Redesigning a minibinder for a Brachyspira PTS EIIA component

The target is the ascorbate-specific PTS system EIIA component from Brachyspira.

Target sequence: MSGLVDMLKELDSVKIIDNTNNWQDAVEECFKPLLKKEYINKEYIQKVIDSGKELNFYYLIGKHLAMPHAKRESGVFKNGITLLVVKNGVNFENHSNNPIYCLIGLAAVDNDSHIEIMSDILDIFGSEEDGVVANELRNMNSEEEIINYLLNKKSN

Starting minibinder: MTEEEKEAYQEFGRRIYKKLFKIKKEIKELKEIAEKNPENKEEVERIIKEKEEEMKELMEIFLNLPDQ

Backbone model:
């Protein structure tokens, strides 16, 4: 069973950027690796954007941390996960978790495949009340450095 | 949507994440108990399975919200 880091490596879906123009662009950047592999289509990304706005960004799960996703209907063809680090952060309008430095994109064809992924996220990010992990991630300079950090945090 | 509903949605992800974190911490503690108490291992593992199922249900809610 593949864990978070194994999937991120397999999908080549860890990306670092400095800035985005807005939160919509951040969501698009977050899902680009899955779009390129045709695990999702553009309609899914638009659903993530639209439902996030409609439901007051319910997927902001901790300080500096978002898990963008939409209801799995059409537009998701394979399970996927991404990690986008935005070094200078992006604001999801007026939300107490802003600025967001770390977006974990979720695409699920079923509910069962992401339990182990969430378990790994909980191990790595902990309670996420103070945003320490997201702040550490934003200071890293390569995808490889991020992967190594995640492996070390999971082991602890 | 009322202002109260909007506020509830805004906090939804954080609340789910905190619940998942608490359950995972409880499972970790139960696994330690099972390891130290072989006599009760089967009973403790049943409780762990119940809590794992609770995590699955919370994830399903998180992944499928909104459901209107």
């Amino acid at each position: 069973m593949s864990g978070l880091v194994d999937m991120l490596k397999e999908l080549d879906s860890v990306k670092i950027i400095d800035n985005t123009n807005n939160w919509q662009d951040a969501v698009e950047e977050c899902f680009k690796p899955l779009l390129k592999k045709e695990y999702i289509n553009k309609e899914y990304i638009q659903k993530v954007i639209d439902s996030g706005k409609e439901l007051n960004f319910y997927y902001l799960i901790g300080k500096h941390l978002a898990m963008p996703h939409a209801k799995r209907e059409s537009g998701v063809f394979k399970n996927g996960i991404t990690l986008l680090v935005v070094k200078n952060g992006v604001n999801f309008e007026n939300h107490s978790n802003n600025p967001i430095y770390c977006l974990i994109g979720l695409a699920a064809v079923d509910n069962d495949s992401h339990i182990e992924i969430m378990s790994d996220i909980l191990d790595i990010f902990g309670s996420e009340e103070d945003g320490v992990v997201a702040n550490e991630l934003r200071n890293m300079n390569s995808e490889e450095e991020i992967i190594n950090y995640l492996l070390n945090k999971k082991s602890n | 949507m009322t202002e109260e509903e909007k506020e509830a949605y805004q906090e939804f992800g954080r609340r789910i994440y905190k619940k998942l974190f608490k359950i995972k911490k409880e499972i970790k503690e139960l696994k330690e108990i099972a390891e130290k108490n072989p006599e009760n291992k089967e009973e403790v593992e049943r409780i762990i399975k119940e809590k794992e199922e609770e995590m699955k249900e919370l994830m399903e809610i998180f992944l499928n919200l909104p459901d209107q």

Every structure here, and every gain, loss or unchanged outcome, is a computational estimate rather than a measurement.

1. What does K24T/P66W do to the starting design? Result: it is predicted to weaken binding, so the start remains the running best. In the binder's first helix, threonine keeps Lys24's contact with target Leu122 but loses its hydrogen bond to Ser119 and salt bridge to Asp123. In the second helix, Trp66 meets target Leu55 as proline did, while contacts with target Tyr58 fade elsewhere. Either change could be responsible.

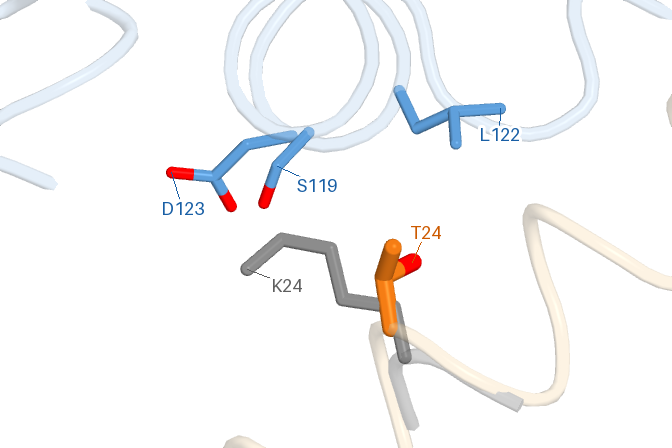
K24T beside target Ser119, Leu122 and Asp123, with the old side chain gray, the new one orange and target residues blue. Here and below, any dashes link polar atoms that lie close in one sampled model; the description keeps to bonds found in a majority of the models.

2. How do two first-helix tyrosines, K6Y/R14Y, fare? Result: predicted binding is about the same, and neither is kept. Binder Tyr6 adds contacts with target Lys53 and Glu54. Tyr14 trades arginine's hydrogen bonds to target Ser96 and Asn97 for one to Asp130, plus contact with Ile61 and Gly62. Gains and losses may cancel.

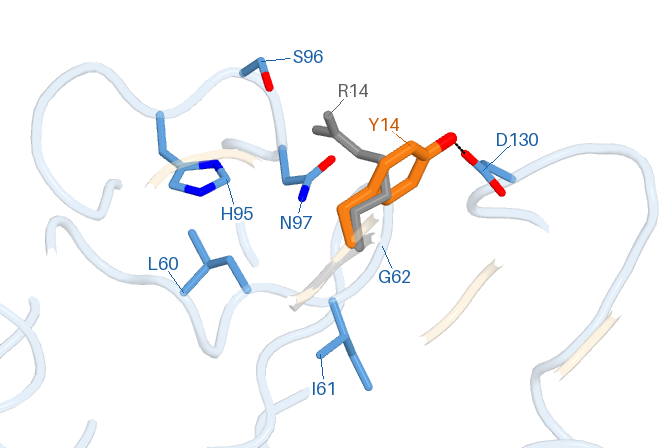
R14Y with target Ile61, Gly62, Ser96, Asn97 and Asp130.

3. What about Y9P/K18N/K56N? Result: the calculation disfavors it, and it is dropped. Binder Pro9 shifts from target Leu55 to Asn56, and proline may also distort the first helix. The new asparagines give up a salt bridge to target Glu129 (position 18) and most of the contact with target Ile115 (position 56, second helix).

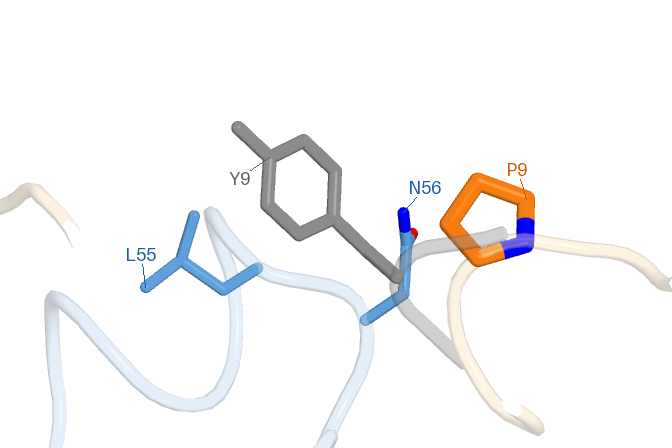
Y9P with target Leu55 and Asn56.

4. What happens with F21S/L63I? Result: affinity is expected to fall, so the start stays. The binder's Phe21 ring lies against target Leu122, Gly126 and Ser127, whereas serine only grazes Leu122. On the second helix, Ile63 loosens leucine's contact with target His69. Lost nonpolar packing is a plausible cause.

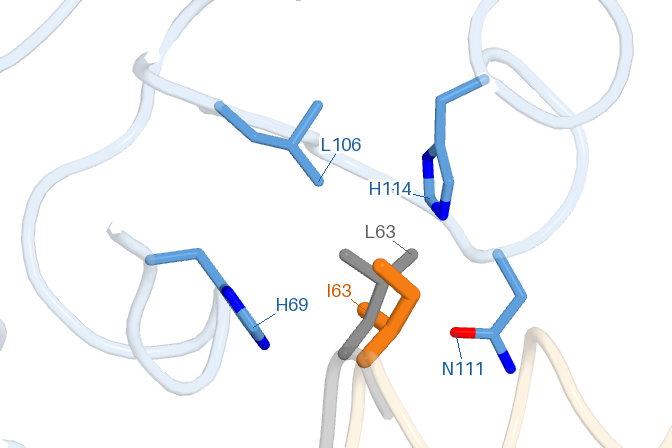
L63I with target His69, Leu106, Asn111 and His114.

5. How does F12Y/L20W/P66Q compare? Result: it is predicted to weaken binding greatly and is discarded. Binder Tyr12 loses phenylalanine's contact with target Tyr58, and Gln66 leaves target Leu55 for Lys71. Trp20, on the first helix, meets the same target Met118 and Leu122 as leucine, though its bulk may crowd them.

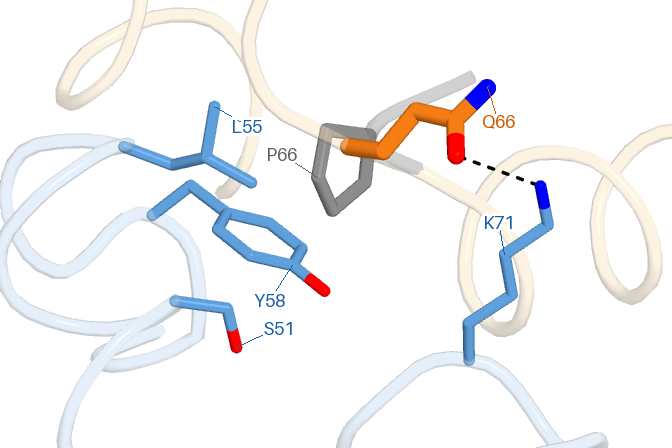
P66Q with target Ser51, Leu55, Tyr58 and Lys71.

6. What comes of Y17F/K28R/M59F? Result: the calculation favors it, making it the running best. Binder Phe17 gives up tyrosine's hydrogen bond to target Gly126 and settles against Ile61, Met67 and Leu122, nonpolar neighbors that should suit a plain ring. Arg28 forms a salt bridge to target Asp123, where lysine had no lasting contact. On the second helix, Phe59 keeps target His114 and Met118 but exchanges Ile115 for Leu106. The three changes share the credit.

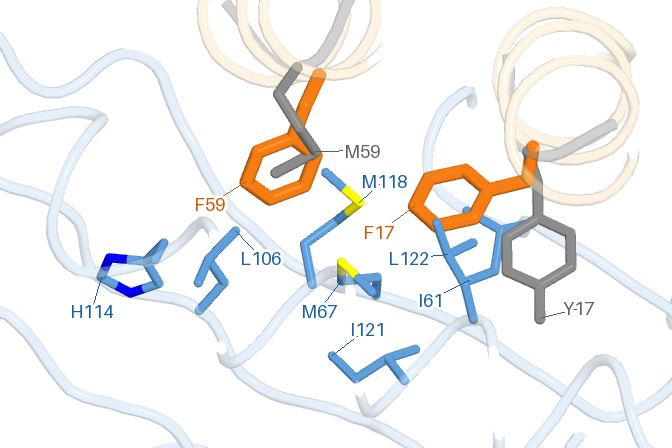
Y17F and M59F with target Ile61, Met67, Leu106, His114, Met118 and Leu122.

7. What does Q10Y/K24R do on this background? Result: it is expected to enhance affinity and becomes the running best. Binder Tyr10 replaces glutamine's hydrogen bonds near target His95 with one to Asn97, and spreads its ring across Asn56, Leu60 and His95. Arg24 loses lysine's hydrogen bond to target Ser119 but keeps the Asp123 salt bridge and lies closely along that residue. Broader contact may outweigh the accompanying losses at target Tyr58 and Ser96.

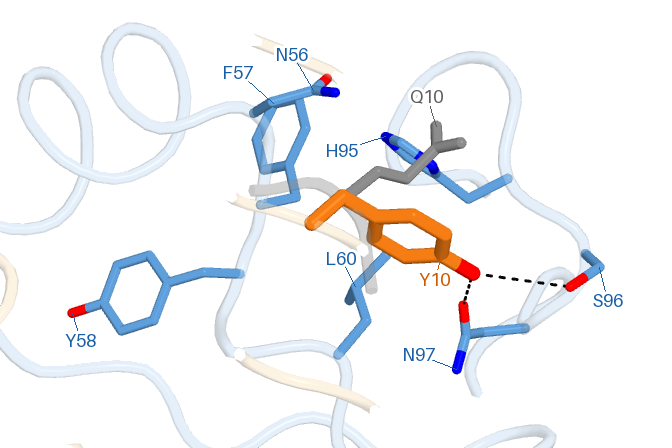
Q10Y with target Asn56, Leu60, His95 and Asn97.

8. What follows from replacing two leucines, L20M/L65V? Result: a large drop in affinity is expected, and the pair is set aside. Binder Met20 adds target Met118 to leucine's contact with Leu122, and Val65, on the second helix, adds target Leu55 to Tyr58. Binder Phe21, Met55 and Pro66 each lose a contact, but the contacts do not readily explain so large a fall.

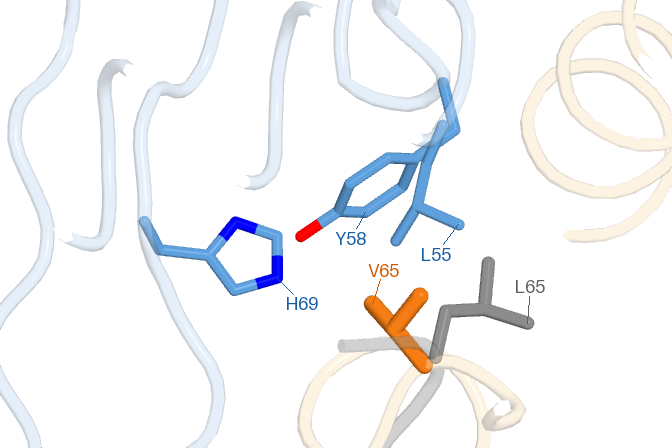
L65V with target Leu55, Tyr58 and His69.

9. Does E7N/A34L/F59L matter? Result: the calculation is essentially indifferent, and the running best stands. Binder positions 7 and 34, both in the first helix, have little or no contact with the target before or after. Leu59 loses target Ser113 but keeps Met118, suggesting that an aromatic ring is optional here.

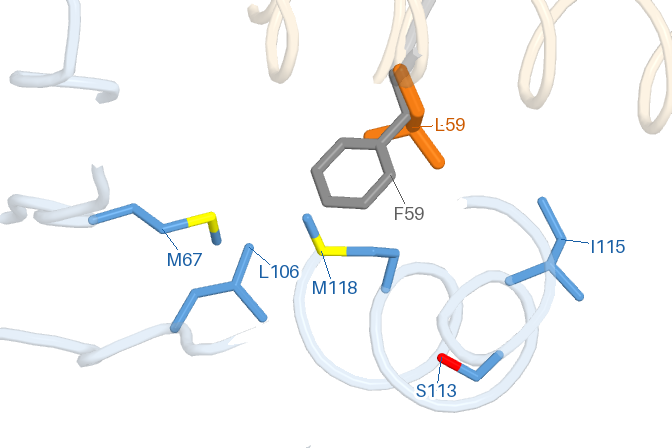
F59L with target Leu106, Ser113, Ile115 and Met118.

10. How is K6N/R24F received? Result: it is disfavored by the calculation and not kept. Binder Asn6 preserves lysine's contacts with target Asn56. Phe24 still covers target Ser119, Leu122 and Asp123 but cannot form arginine's salt bridge, making the missing charge the likelier cause.

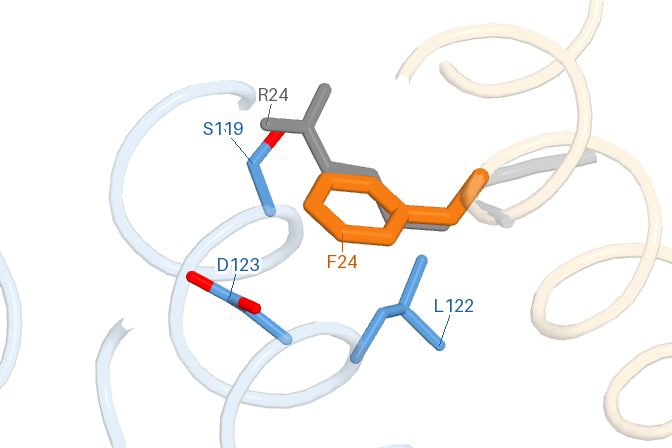
R24F with target Ser119, Leu122 and Asp123.

11. What is the effect of Y9F/F21Q/N64L? Result: weaker binding is predicted, so the running best stays. Binder Phe9 retains target Leu55, and position 64, on the second helix, remains marginal. Polar Gln21 only brushes target Leu122, Phe125 and Gly126, where phenylalanine sat firmly. As in step 4, losing that ring is the probable cost.

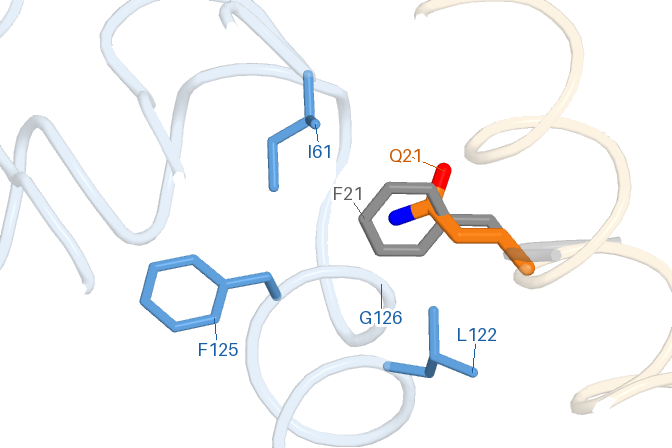
F21Q with target Leu122, Phe125 and Gly126.

12. Where does R24K/F59L/L63W lead? Result: it is expected to reduce affinity and is dropped. Binder Lys24 keeps the salt bridge to target Asp123 and regains the Ser119 hydrogen bond, but Arg28 loses its own bridge. Leu59 meets target Ile115 and Met118, while Trp63 extends beyond target His69 to Lys71, Ala108, His114 and Met118. Since F59L appeared in neutral step 9, the other changes are more suspect.

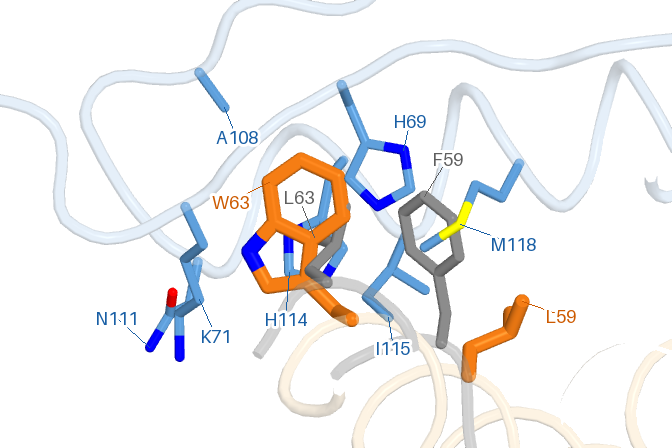
L63W and F59L with target His69, Lys71, Ala108, His114, Ile115 and Met118.

13. What about G13S/E60D? Result: predicted affinity holds level, and neither is adopted. Binder Ser13, in the first helix, forms a hydrogen bond to the backbone of target Tyr58, which glycine hardly reached. The shorter Asp60, in the second, nearly loses target Asn111. The effects may offset each other.

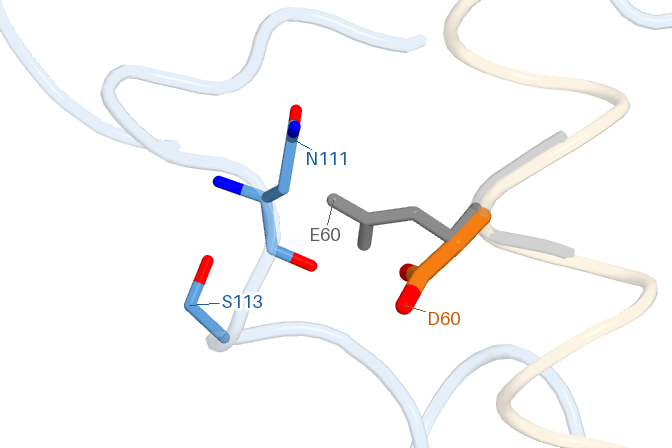
E60D with target Asn111 and Ser113.

14. Do the hydroxyls of F59Y/N64T make a difference? Result: no real shift in binding is predicted, and the running best remains. The binder's Tyr59 meets target Ser113 and Met118 just as phenylalanine does, with no new hydrogen bond. Thr64, like asparagine, only skims target Arg72.

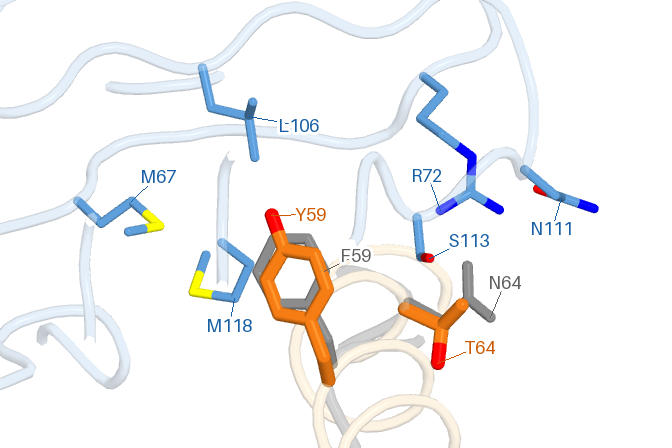
F59Y and N64T with target Arg72, Asn111, Ser113 and Met118.

15. How does E60K/L63I fare? Result: it is neutral in the calculation and not carried forward. The charge reversal at binder position 60 trades contact with target Asn111 for a salt bridge to Asp112. Ile63 holds target His69 as leucine does, which hints that F21S was the costlier change in step 4, though the background differs.

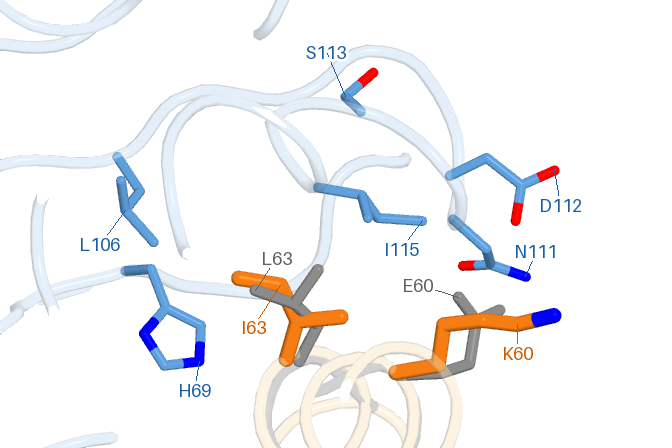
E60K and L63I with target His69, Asn111 and Asp112.

16. What does F21V/R24L/M55H do? Result: the calculation strongly disfavors it, and it is discarded. Binder Val21 loses target Phe125, and Leu24 keeps only target Leu122, forfeiting the salt bridge. On the second helix, His55 scarcely reaches Leu122, whereas methionine spans target Ile115, Ser119 and Leu122. All three loosen contact with the same target helix, probably compounding the damage.

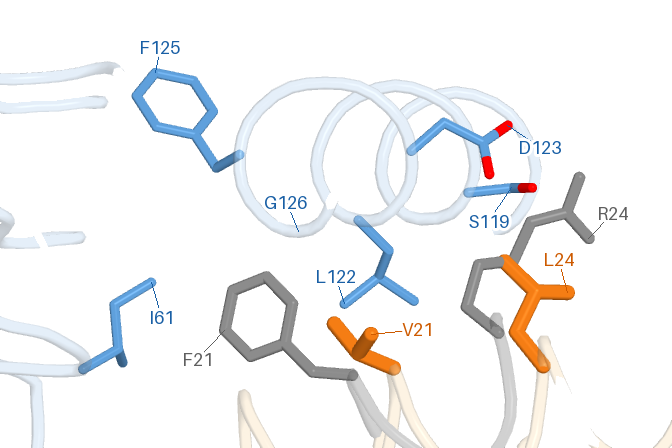
R24L and F21V with target Ser119, Leu122, Asp123, Phe125 and Gly126.

17. What happens with M1L/I47K/L65V? Result: expected affinity is about unchanged, so none is kept. The binder's N-terminal residue only grazes the target, and position 47, in the second helix, makes no stable contact either way. Val65 preserves leucine's contact with target Tyr58. Its tolerance here points to L20M, or the combination, as the problem in step 8.

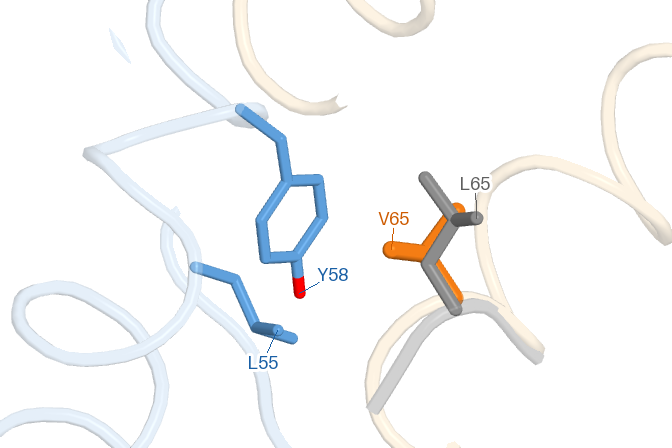
L65V with target Leu55 and Tyr58.

The overall best is the step 7 design, carrying Q10Y/Y17F/K24R/K28R/M59F. It has a confidently modelled interface and is predicted to bind more strongly than the start.

Final sequence: MTEEEKEAYYEFGRRIFKKLFKIRKEIRELKEIAEKNPENKEEVERIIKEKEEEMKELFEIFLNLPDQ

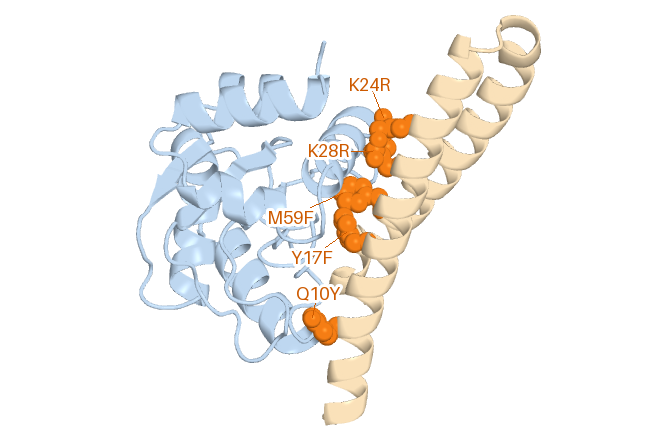
The final complex, with the target pale blue, the binder pale orange and side chains that differ from the start as orange spheres.

What does this target want? The predictions favor nonpolar coverage of the target helix bearing Ile115, Met118, Leu122 and Phe125, supplied by binder Phe17, Leu20, Phe21 and Met55. Binder position 59 accepts phenylalanine, leucine or tyrosine against target Met118. Beside this patch, binder arginines at 24 and 28 pair with target Asp123. On the target's loops, binder Tyr10 combines ring contact with a hydrogen bond to Asn97, while binder Tyr9, Phe62, Leu63, Leu65 and Pro66 cover target Leu55, Tyr58 and His69. Binder positions 60 and 64 look permissive.

The calculations argue against smaller or polar residues at binder position 21, uncharged residues at 24, and methionine or tryptophan at 20. Replacing Pro66, or introducing Pro9 or Trp63, also appears only in disfavored designs. Because every step combines changes, each of these preferences is an inference.